# Reading a nanobody interface with cytochrome c556

The starting design was a nanobody modelled against a largely helical face of cytochrome c556 from Idiomarinaceae. All structures and binding effects described here were predicted by computation, and none was measured.

Target sequence: MRFTSILAVAATAVITVTALQYSAPATADAFADAEDAVKYRQSAFSLIRENFGHMAGMVRGEIEFDAESFQKRAEALKHLSYIPFDGFSGAGHGVTENSDALPSIWENWGDFSEKSEAFNKAAHELATASQSGDLRSIRPKFMATARTCQQCHEGYRAD

Starting design: EVQLVESGGGVVQPGGSLRLSCAASGSTISSLIMYWYRQAAGIERELIATIFNEEATFYVDSVKGRFTISRDNSENTMYLQMNSLRAEDTGLYYCAALDATPRKFLFYWGQGTLVTVSS

A model of the two together, with the target as the first chain:
Amino acid sequence: MRFTSILAVAATAVITVTALQYSAPATADAFADAEDAVKYRQSAFSLIRENFGHMAGMVRGEIEFDAESFQKRAEALKHLSYIPFDGFSGAGHGVTENSDALPSIWENWGDFSEKSEAFNKAAHELATASQSGDLRSIRPKFMATARTCQQCHEGYRAD
Amino acid sequence: EVQLVESGGGVVQPGGSLRLSCAASGSTISSLIMYWYRQAAGIERELIATIFNEEATFYVDSVKGRFTISRDNSENTMYLQMNSLRAEDTGLYYCAALDATPRKFLFYWGQGTLVTVSS
Repeated sequence: MRFTSILAVAATAVITVTALQYSAPATADAFADAEDAVKYRQSAFSLIRENFGHMAGMVRGEIEFDAESFQKRAEALKHLSYIPFDGFSGAGHGVTENSDALPSIWENWGDFSEKSEAFNKAAHELATASQSGDLRSIRPKFMATARTCQQCHEGYRAD
Repeated sequence: EVQLVESGGGVVQPGGSLRLSCAASGSTISSLIMYWYRQAAGIERELIATIFNEEATFYVDSVKGRFTISRDNSENTMYLQMNSLRAEDTGLYYCAALDATPRKFLFYWGQGTLVTVSS
């Protein structure tokens, strides 16, 4: 039995047609629907809260300071600081249902974006300061990071 | 739920002193990062002081050296000692707290206490 002759003709024609059909306009939408976008940003903020909260315990002296543990969490926070914001565009644009996000986010997108950049910068500076292993240099950067969270929540989070 | 109640505001002459108190309930203040804010008429609230613990405090430049943030964990109360008061210190003073525990991450606000510096 010889397989090769049956496959050669059909495969060539089908492959070229299907490749053209999959070139639909790419909107760069990261999410299939609004529910996925909302779940994504909420999950990312949950990870942020867990890591930042543990660092808060160390800067208050409630948790024994461990320089290596703090550095790992600050590095994680630095990268997490970018992640939730994809969930506010594309399929997540304007979606407030089952979410604490306020419509003012999209009414004031320029200001929301500036505040997200301020958080990103503060998280980077905190990660850099954490490499010293010195709470005296870490606490000012921790405070600056916490202030960026507060400023965004005041304008853009329900509650 | 954390509740914050400020007291100690009033009228004082320039160069005078005033001590504000922030009594907390619903949580131990040692588990919180606590703040003083002030708001002059027509202006946004401004952070002026932060306390992480008794050895770790922060002040903005405009109050540094004149104001002292402190707390008494046994009274569950935070304080702001304000010395060498100026007319520009007039405003509504708010106590605030952050509960940064992972499941909460909530800011709490007091109702404010009015400080007036005038002759």

Numbering runs sequentially along each chain, without an antibody scheme. In the binder's CDR1, Ser30 made a backbone hydrogen bond to target Arg60, and Ile33 lay against Arg60 and Phe142. In CDR2, Thr50 met target Met143, Phe52 covered Val59 and Arg139, Asn53 hydrogen-bonded to the Arg60 backbone, and Ala56 touched Arg139.

In CDR3, Pro102 met target Glu50, Phe105 nestled among target Arg49, Phe52, Cys149 and His153, and Phe107 rested on Gln150. From the framework, Tyr37 hydrogen-bonded to target Gln150 and Leu47 leaned on Arg147. Each design below was made from, and compared with, the incumbent, meaning the best design so far.

## 1. L32Y/F107L

Binder Leu32, which grazed target Arg60, became tyrosine, while Phe107, resting on target Gln150, became leucine. The pair rendered the binder less sticky in the prediction. No reliable pose emerged, and this design alone could not apportion the loss between the two mutations.

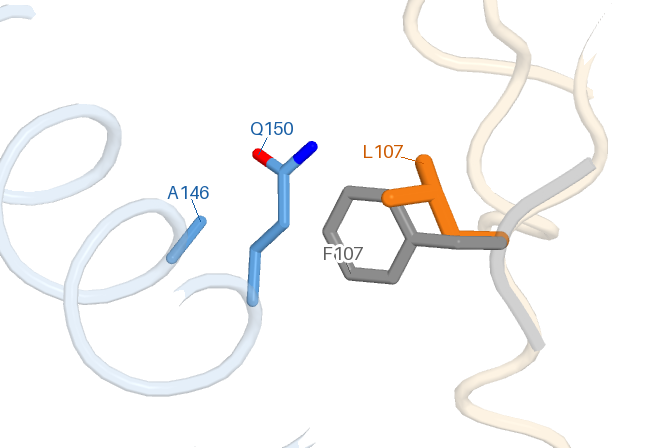
F107L is overlaid on the earlier pose near target Ala146 and Gln150, with the old side chain gray, the new one orange and target residues blue. Only one of the repeated predictions is pictured each time, with dashes for its possible hydrogen bonds; the description keeps to bonds found in a majority of the models.

## 2. F107L

Here F107L stood alone, replacing the CDR3 ring that lay on target Gln150. The binder was predicted to be looser than the incumbent, and its placement was uncertain. F107L was therefore enough to cause a loss, perhaps because a flat ring covers the helix surface better than a smaller, branched side chain.

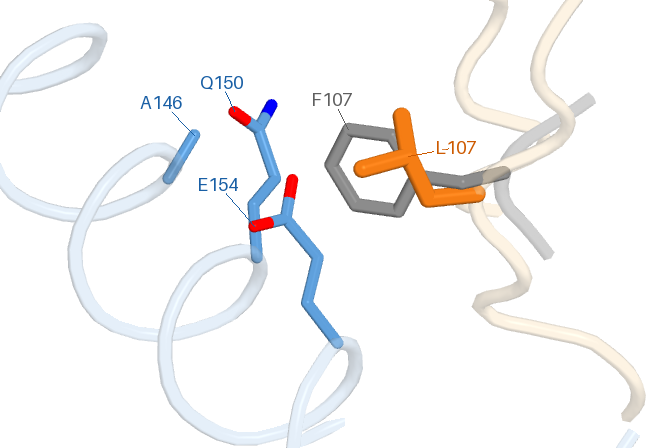
F107L is shown with target Ala146, Gln150 and Glu154.

## 3. A100N

Ala100 in CDR3, in light contact with target Gly53 and Ala56, became asparagine. The complex was expected to form less readily, and no dependable geometry was found. Those small target residues offer no side-chain hydrogen bonds, so a larger amide may have been both crowded and poorly satisfied.

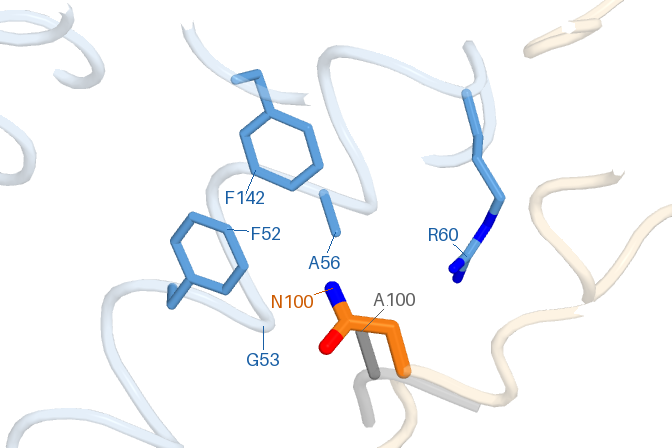
A100N is shown with target Phe52, Gly53, Ala56, Arg60 and Phe142.

## 4. A56I/F58D

Two CDR2 residues changed: Ala56, against target Arg139, became isoleucine, and Phe58, brushing target Met143, became aspartate. With both in the binder, predicted affinity fell. The pose was unresolved, leaving added bulk at one position and the exchange of a ring for a charge at the other as possible causes.

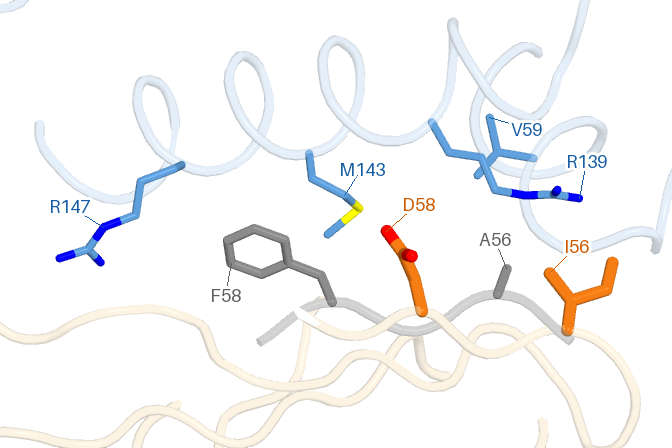
A56I and F58D appear beside target Val59, Arg139, Met143 and Arg147.

## 5. F52I/P102R

Binder Phe52, covering target Val59 and Arg139, became isoleucine, and Pro102, beside target Glu50, became arginine. Applied to the incumbent, the pair was computed to disfavor binding. No trustworthy structure showed whether arginine reached Glu50. Losing either the aromatic surface or proline's restraint on CDR3 could have been responsible.

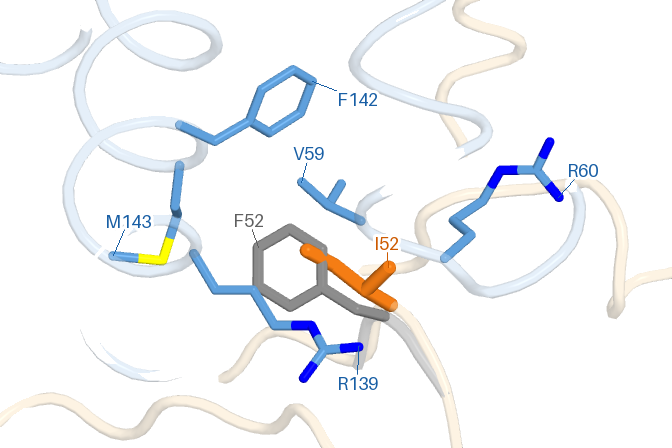
F52I is overlaid on the earlier pose among target Val59, Arg60, Arg139 and Met143.

## 6. F58Y/A100V

Binder Phe58 became tyrosine and Ala100 became valine. The former had only skimmed target Met143, the latter target Gly53 and Ala56. The modelled binder came out about as sticky as before, so the incumbent stayed.

Tyr58 settled against target Pro140 and Met143, and Val100 against target Ala56, while binder Phe105 lost contact with His153. Gains in one place may have been offset in another.

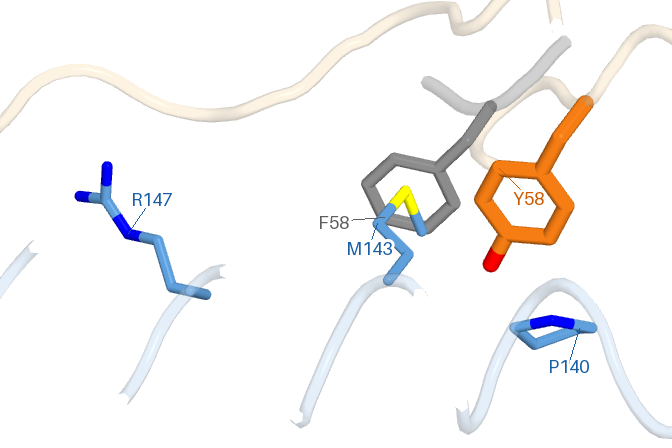
F58Y is shown with target Pro140, Met143 and Arg147.

## 7. L98G

Leu98 in CDR3, which only just reached target Ala146, became glycine. Binding was predicted to be looser than the incumbent's, with no clear pose. So slight a contact hardly explains the result. Leucine may have supported the loop, whereas glycine leaves a gap and frees the backbone.

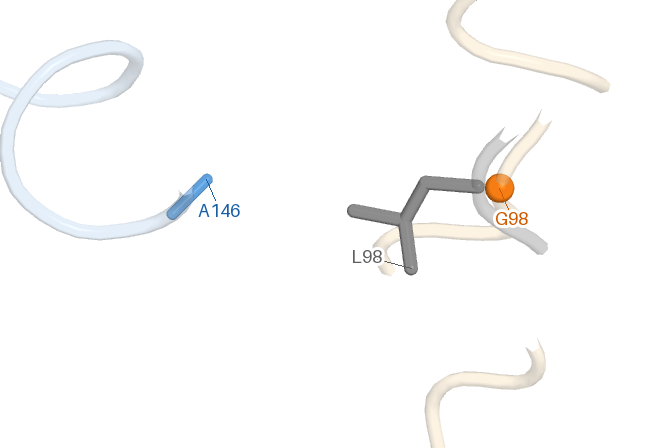
L98G is overlaid on the earlier pose beside target Ala146.

## 8. N53S

Asn53 in CDR2, hydrogen-bonded to the backbone of target Arg60, became serine. The complex was expected to assemble less readily, and its arrangement remained uncertain. Serine can also donate a hydrogen bond, but a backbone partner has little freedom to adjust, so asparagine's particular reach probably mattered.

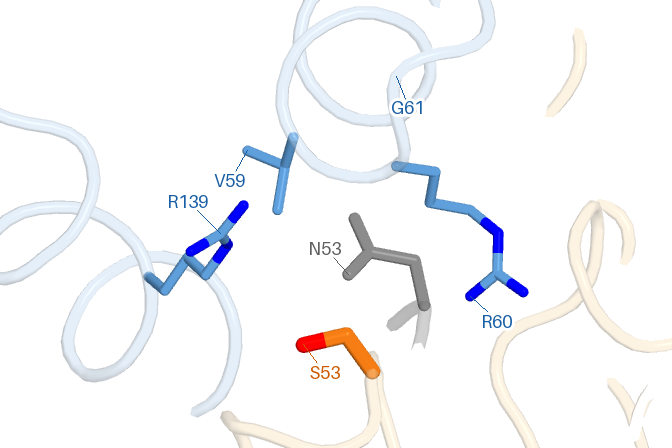
N53S is shown with target Val59, Arg60, Gly61 and Arg139.

## 9. F58R

Arginine replaced binder Phe58 at its glancing contact with target Met143. Computed affinity dropped, and the binder could not be placed reliably. Target Arg139 and Arg147 flank Met143 along the helix, so another positive charge may have been repelled.

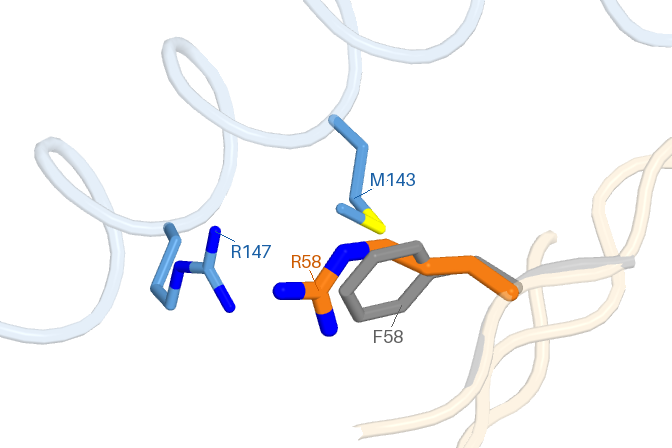
F58R is overlaid on the earlier pose near target Met143 and Arg147.

## 10. I33M

Ile33 in CDR1, lying against target Arg60 and Phe142, became methionine. The mutation was predicted to work against binding and yielded no settled pose. Both residues are hydrophobic, which suggests that shape mattered: a compact, branched side chain may fit here at less cost than a long, flexible one.

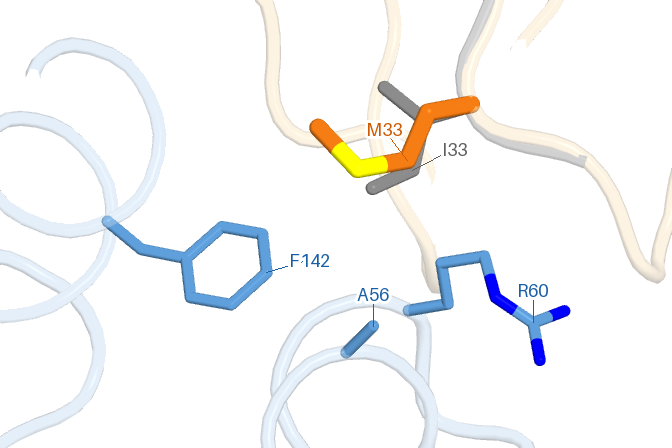
I33M is overlaid on the earlier pose with target Ala56, Arg60 and Phe142.

## 11. L106D

Leu106 in CDR3, in marginal contact with target Arg157, became aspartate. This made the binder far stickier in the prediction, and the design became the incumbent.

Asp106 formed a salt bridge with Arg157, and neighboring binder Phe105 gained a backbone hydrogen bond to the same residue. A hydrophobic side chain offers little to arginine's charged tip. The carboxylate supplied a complementary partner and probably helped anchor this stretch of the loop.

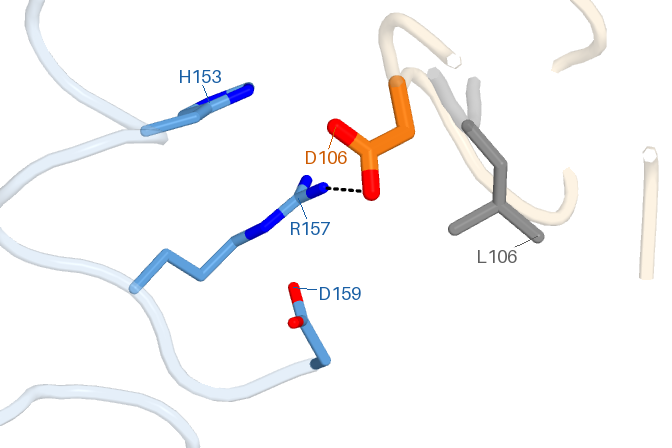
L106D is shown with target His153, Arg157 and Asp159.

## 12. A100L

With L106D carried forward, binder Ala100 became leucine where it grazed target Gly53 and Ala56. The binder was predicted to be far looser than the incumbent, and no credible pose emerged. Asparagine had also lost here, while valine was tolerated alongside F58Y, so limited room seems a better explanation than polarity alone.

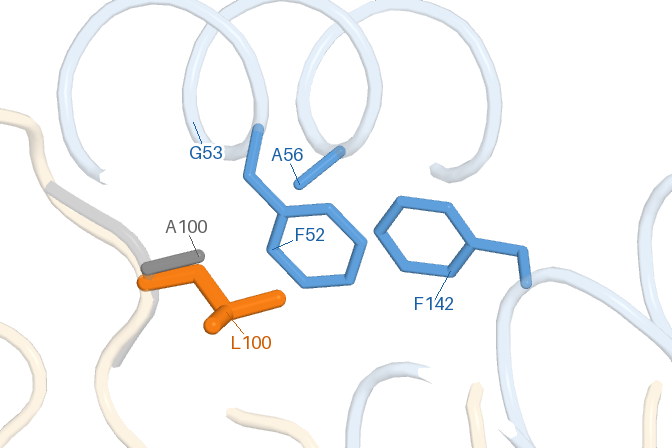
A100L is shown with target Phe52, Gly53, Ala56 and Phe142.

## 13. F58H/A100L

This design combined A100L, facing target Gly53 and Ala56, with histidine in place of binder Phe58, which now rested on target Met143. The complex was expected to form far less readily, again without a dependable structure. A100L had caused a large loss alone, so histidine provided no evident rescue, and its own effect remained unknown.

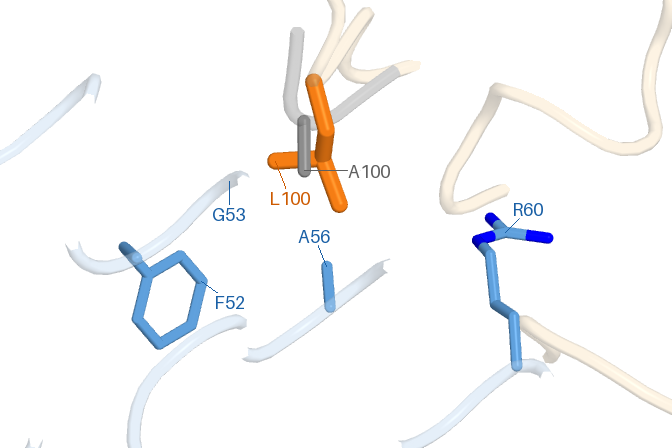
A100L appears beside target Phe52, Gly53, Ala56 and Arg60.

## 14. F58D

Binder Phe58, against target Met143, became aspartate with no accompanying mutation. Predicted affinity rose, and the new incumbent carried F58D/L106D.

Asp58 lay against target Pro140. Binder Ile33 gained contact with Met143, and Tyr35 both touched and hydrogen-bonded to Gln150. Packing was lost between binder Asn53, Ala56 and Phe105 and target Arg60, Arg139 and Cys149, respectively. Negative charge plausibly suited this arginine-flanked patch, consistent with F58R, although no salt bridge appeared. The result cast suspicion on A56I in design 4, but that design also lacked L106D.

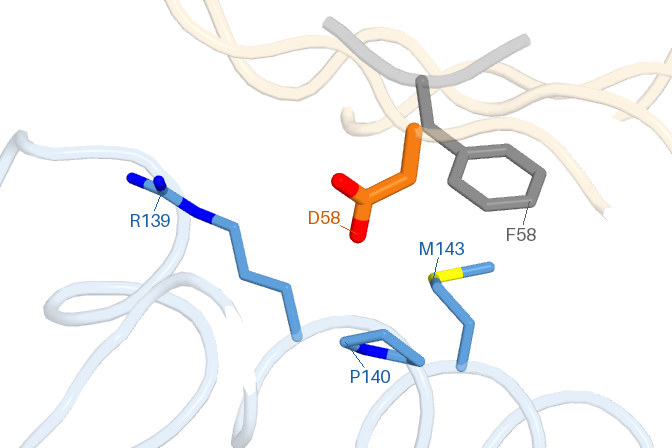
F58D is shown with target Arg139, Pro140 and Met143.

## 15. N53R

Binder Asn53, still hydrogen-bonded to the target Arg60 backbone, became arginine. Applied to the incumbent, this was computed to disfavor binding strongly, and the pose was indeterminate. Shorter and longer replacements had now both lost, pointing to a precise hydrogen-bond geometry. Repulsion from target Arg60 and Arg139 may have added to the cost.

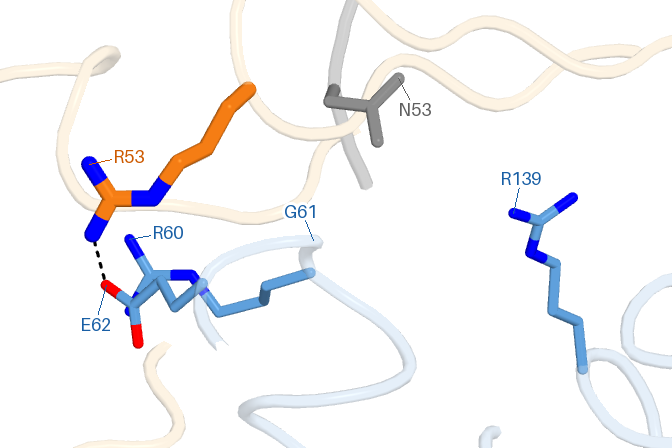
N53R is shown with target Arg60, Gly61, Glu62 and Arg139.

## 16. L32F/F105I

Leu32 in CDR1, skimming target Arg60, became phenylalanine, and Phe105 in CDR3, against target Arg49 and Phe52, became isoleucine. Together they rendered the modelled binder stickier, and both joined the incumbent.

Phe32 made no consistent target contact. Ile105 kept both packing partners and made a backbone hydrogen bond to target Arg157. Binder Ser31 gained a backbone hydrogen bond to Arg60, binder Phe52 gained packing against Arg60, and Pro102 reached target Gly53. Binder Ile33 and Trp109 lost contact with Phe142 and Gln150, respectively. The loops may have seated more favorably, but neither mutation can be credited alone.

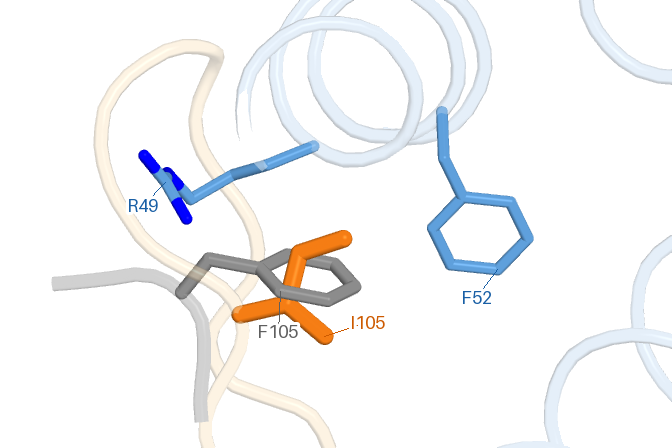
F105I is shown with target Arg49 and Phe52.

## 17. F52N

Binder Phe52, now spanning target Val59, Arg60, Arg139 and Met143, became asparagine. The binder was predicted to be far looser than the incumbent, with no convincing placement. A small amide probably could not replace a ring covering hydrophobic side chains and arginine stems. The earlier loss with F52I/P102R fits this reading.

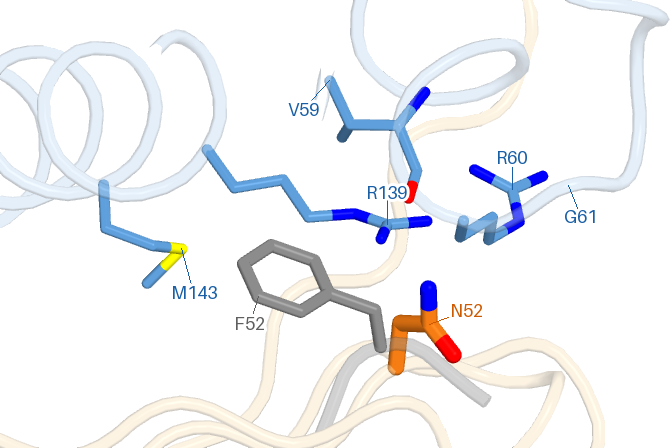
F52N is overlaid on the earlier pose among target Val59, Arg60, Arg139 and Met143.

## What the target wants from a binder

The best overall was design 16, carrying L32F/F58D/F105I/L106D. It was predicted to bind far better than the start, with a confidently modelled interface.

Final design: EVQLVESGGGVVQPGGSLRLSCAASGSTISSFIMYWYRQAAGIERELIATIFNEEATDYVDSVKGRFTISRDNSENTMYLQMNSLRAEDTGLYYCAALDATPRKIDFYWGQGTLVTVSS

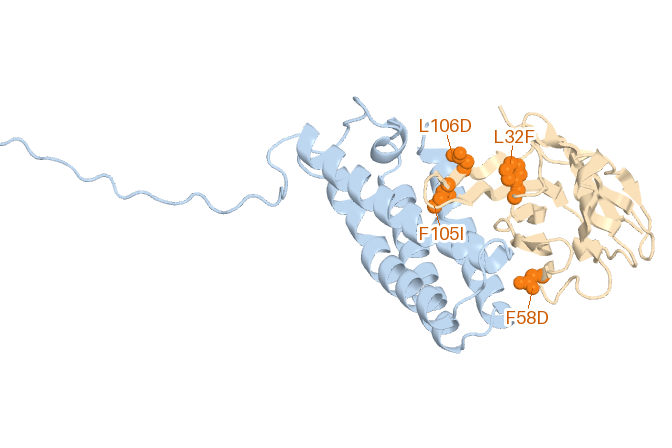
The final complex is shown with the target pale blue, the binder pale orange and side chains that differ from the start as orange spheres.

The predictions favor hydrophobic contact across the target's helices. Binder position 52 prefers an aromatic ring over target Val59, Arg60, Arg139 and Met143, with a branched Ile33 nearby. Binder Phe107 covers target Ala146, Cys149, Gln150 and His153, and Leu98 meets target Phe52 and Phe142 in the final model. Isoleucine suits binder position 105, at least together with Phe32.

Around that packing, they favor binder Asn53 for the target Arg60 backbone, and aspartate at binder positions 58 and 106, near target arginines. L106D gave the large predicted gain, although its salt bridge was not among the final model's main contacts. That model also has binder Tyr35 hydrogen-bonded to Gln150 and binder Arg45 paired with Glu154, despite lying close to target Arg147.

The predictions argue against arginine at binder positions 53 and 58, side chains as long as asparagine or leucine at 100, glycine at 98, methionine at 33, and loss of the rings at 52 and 107.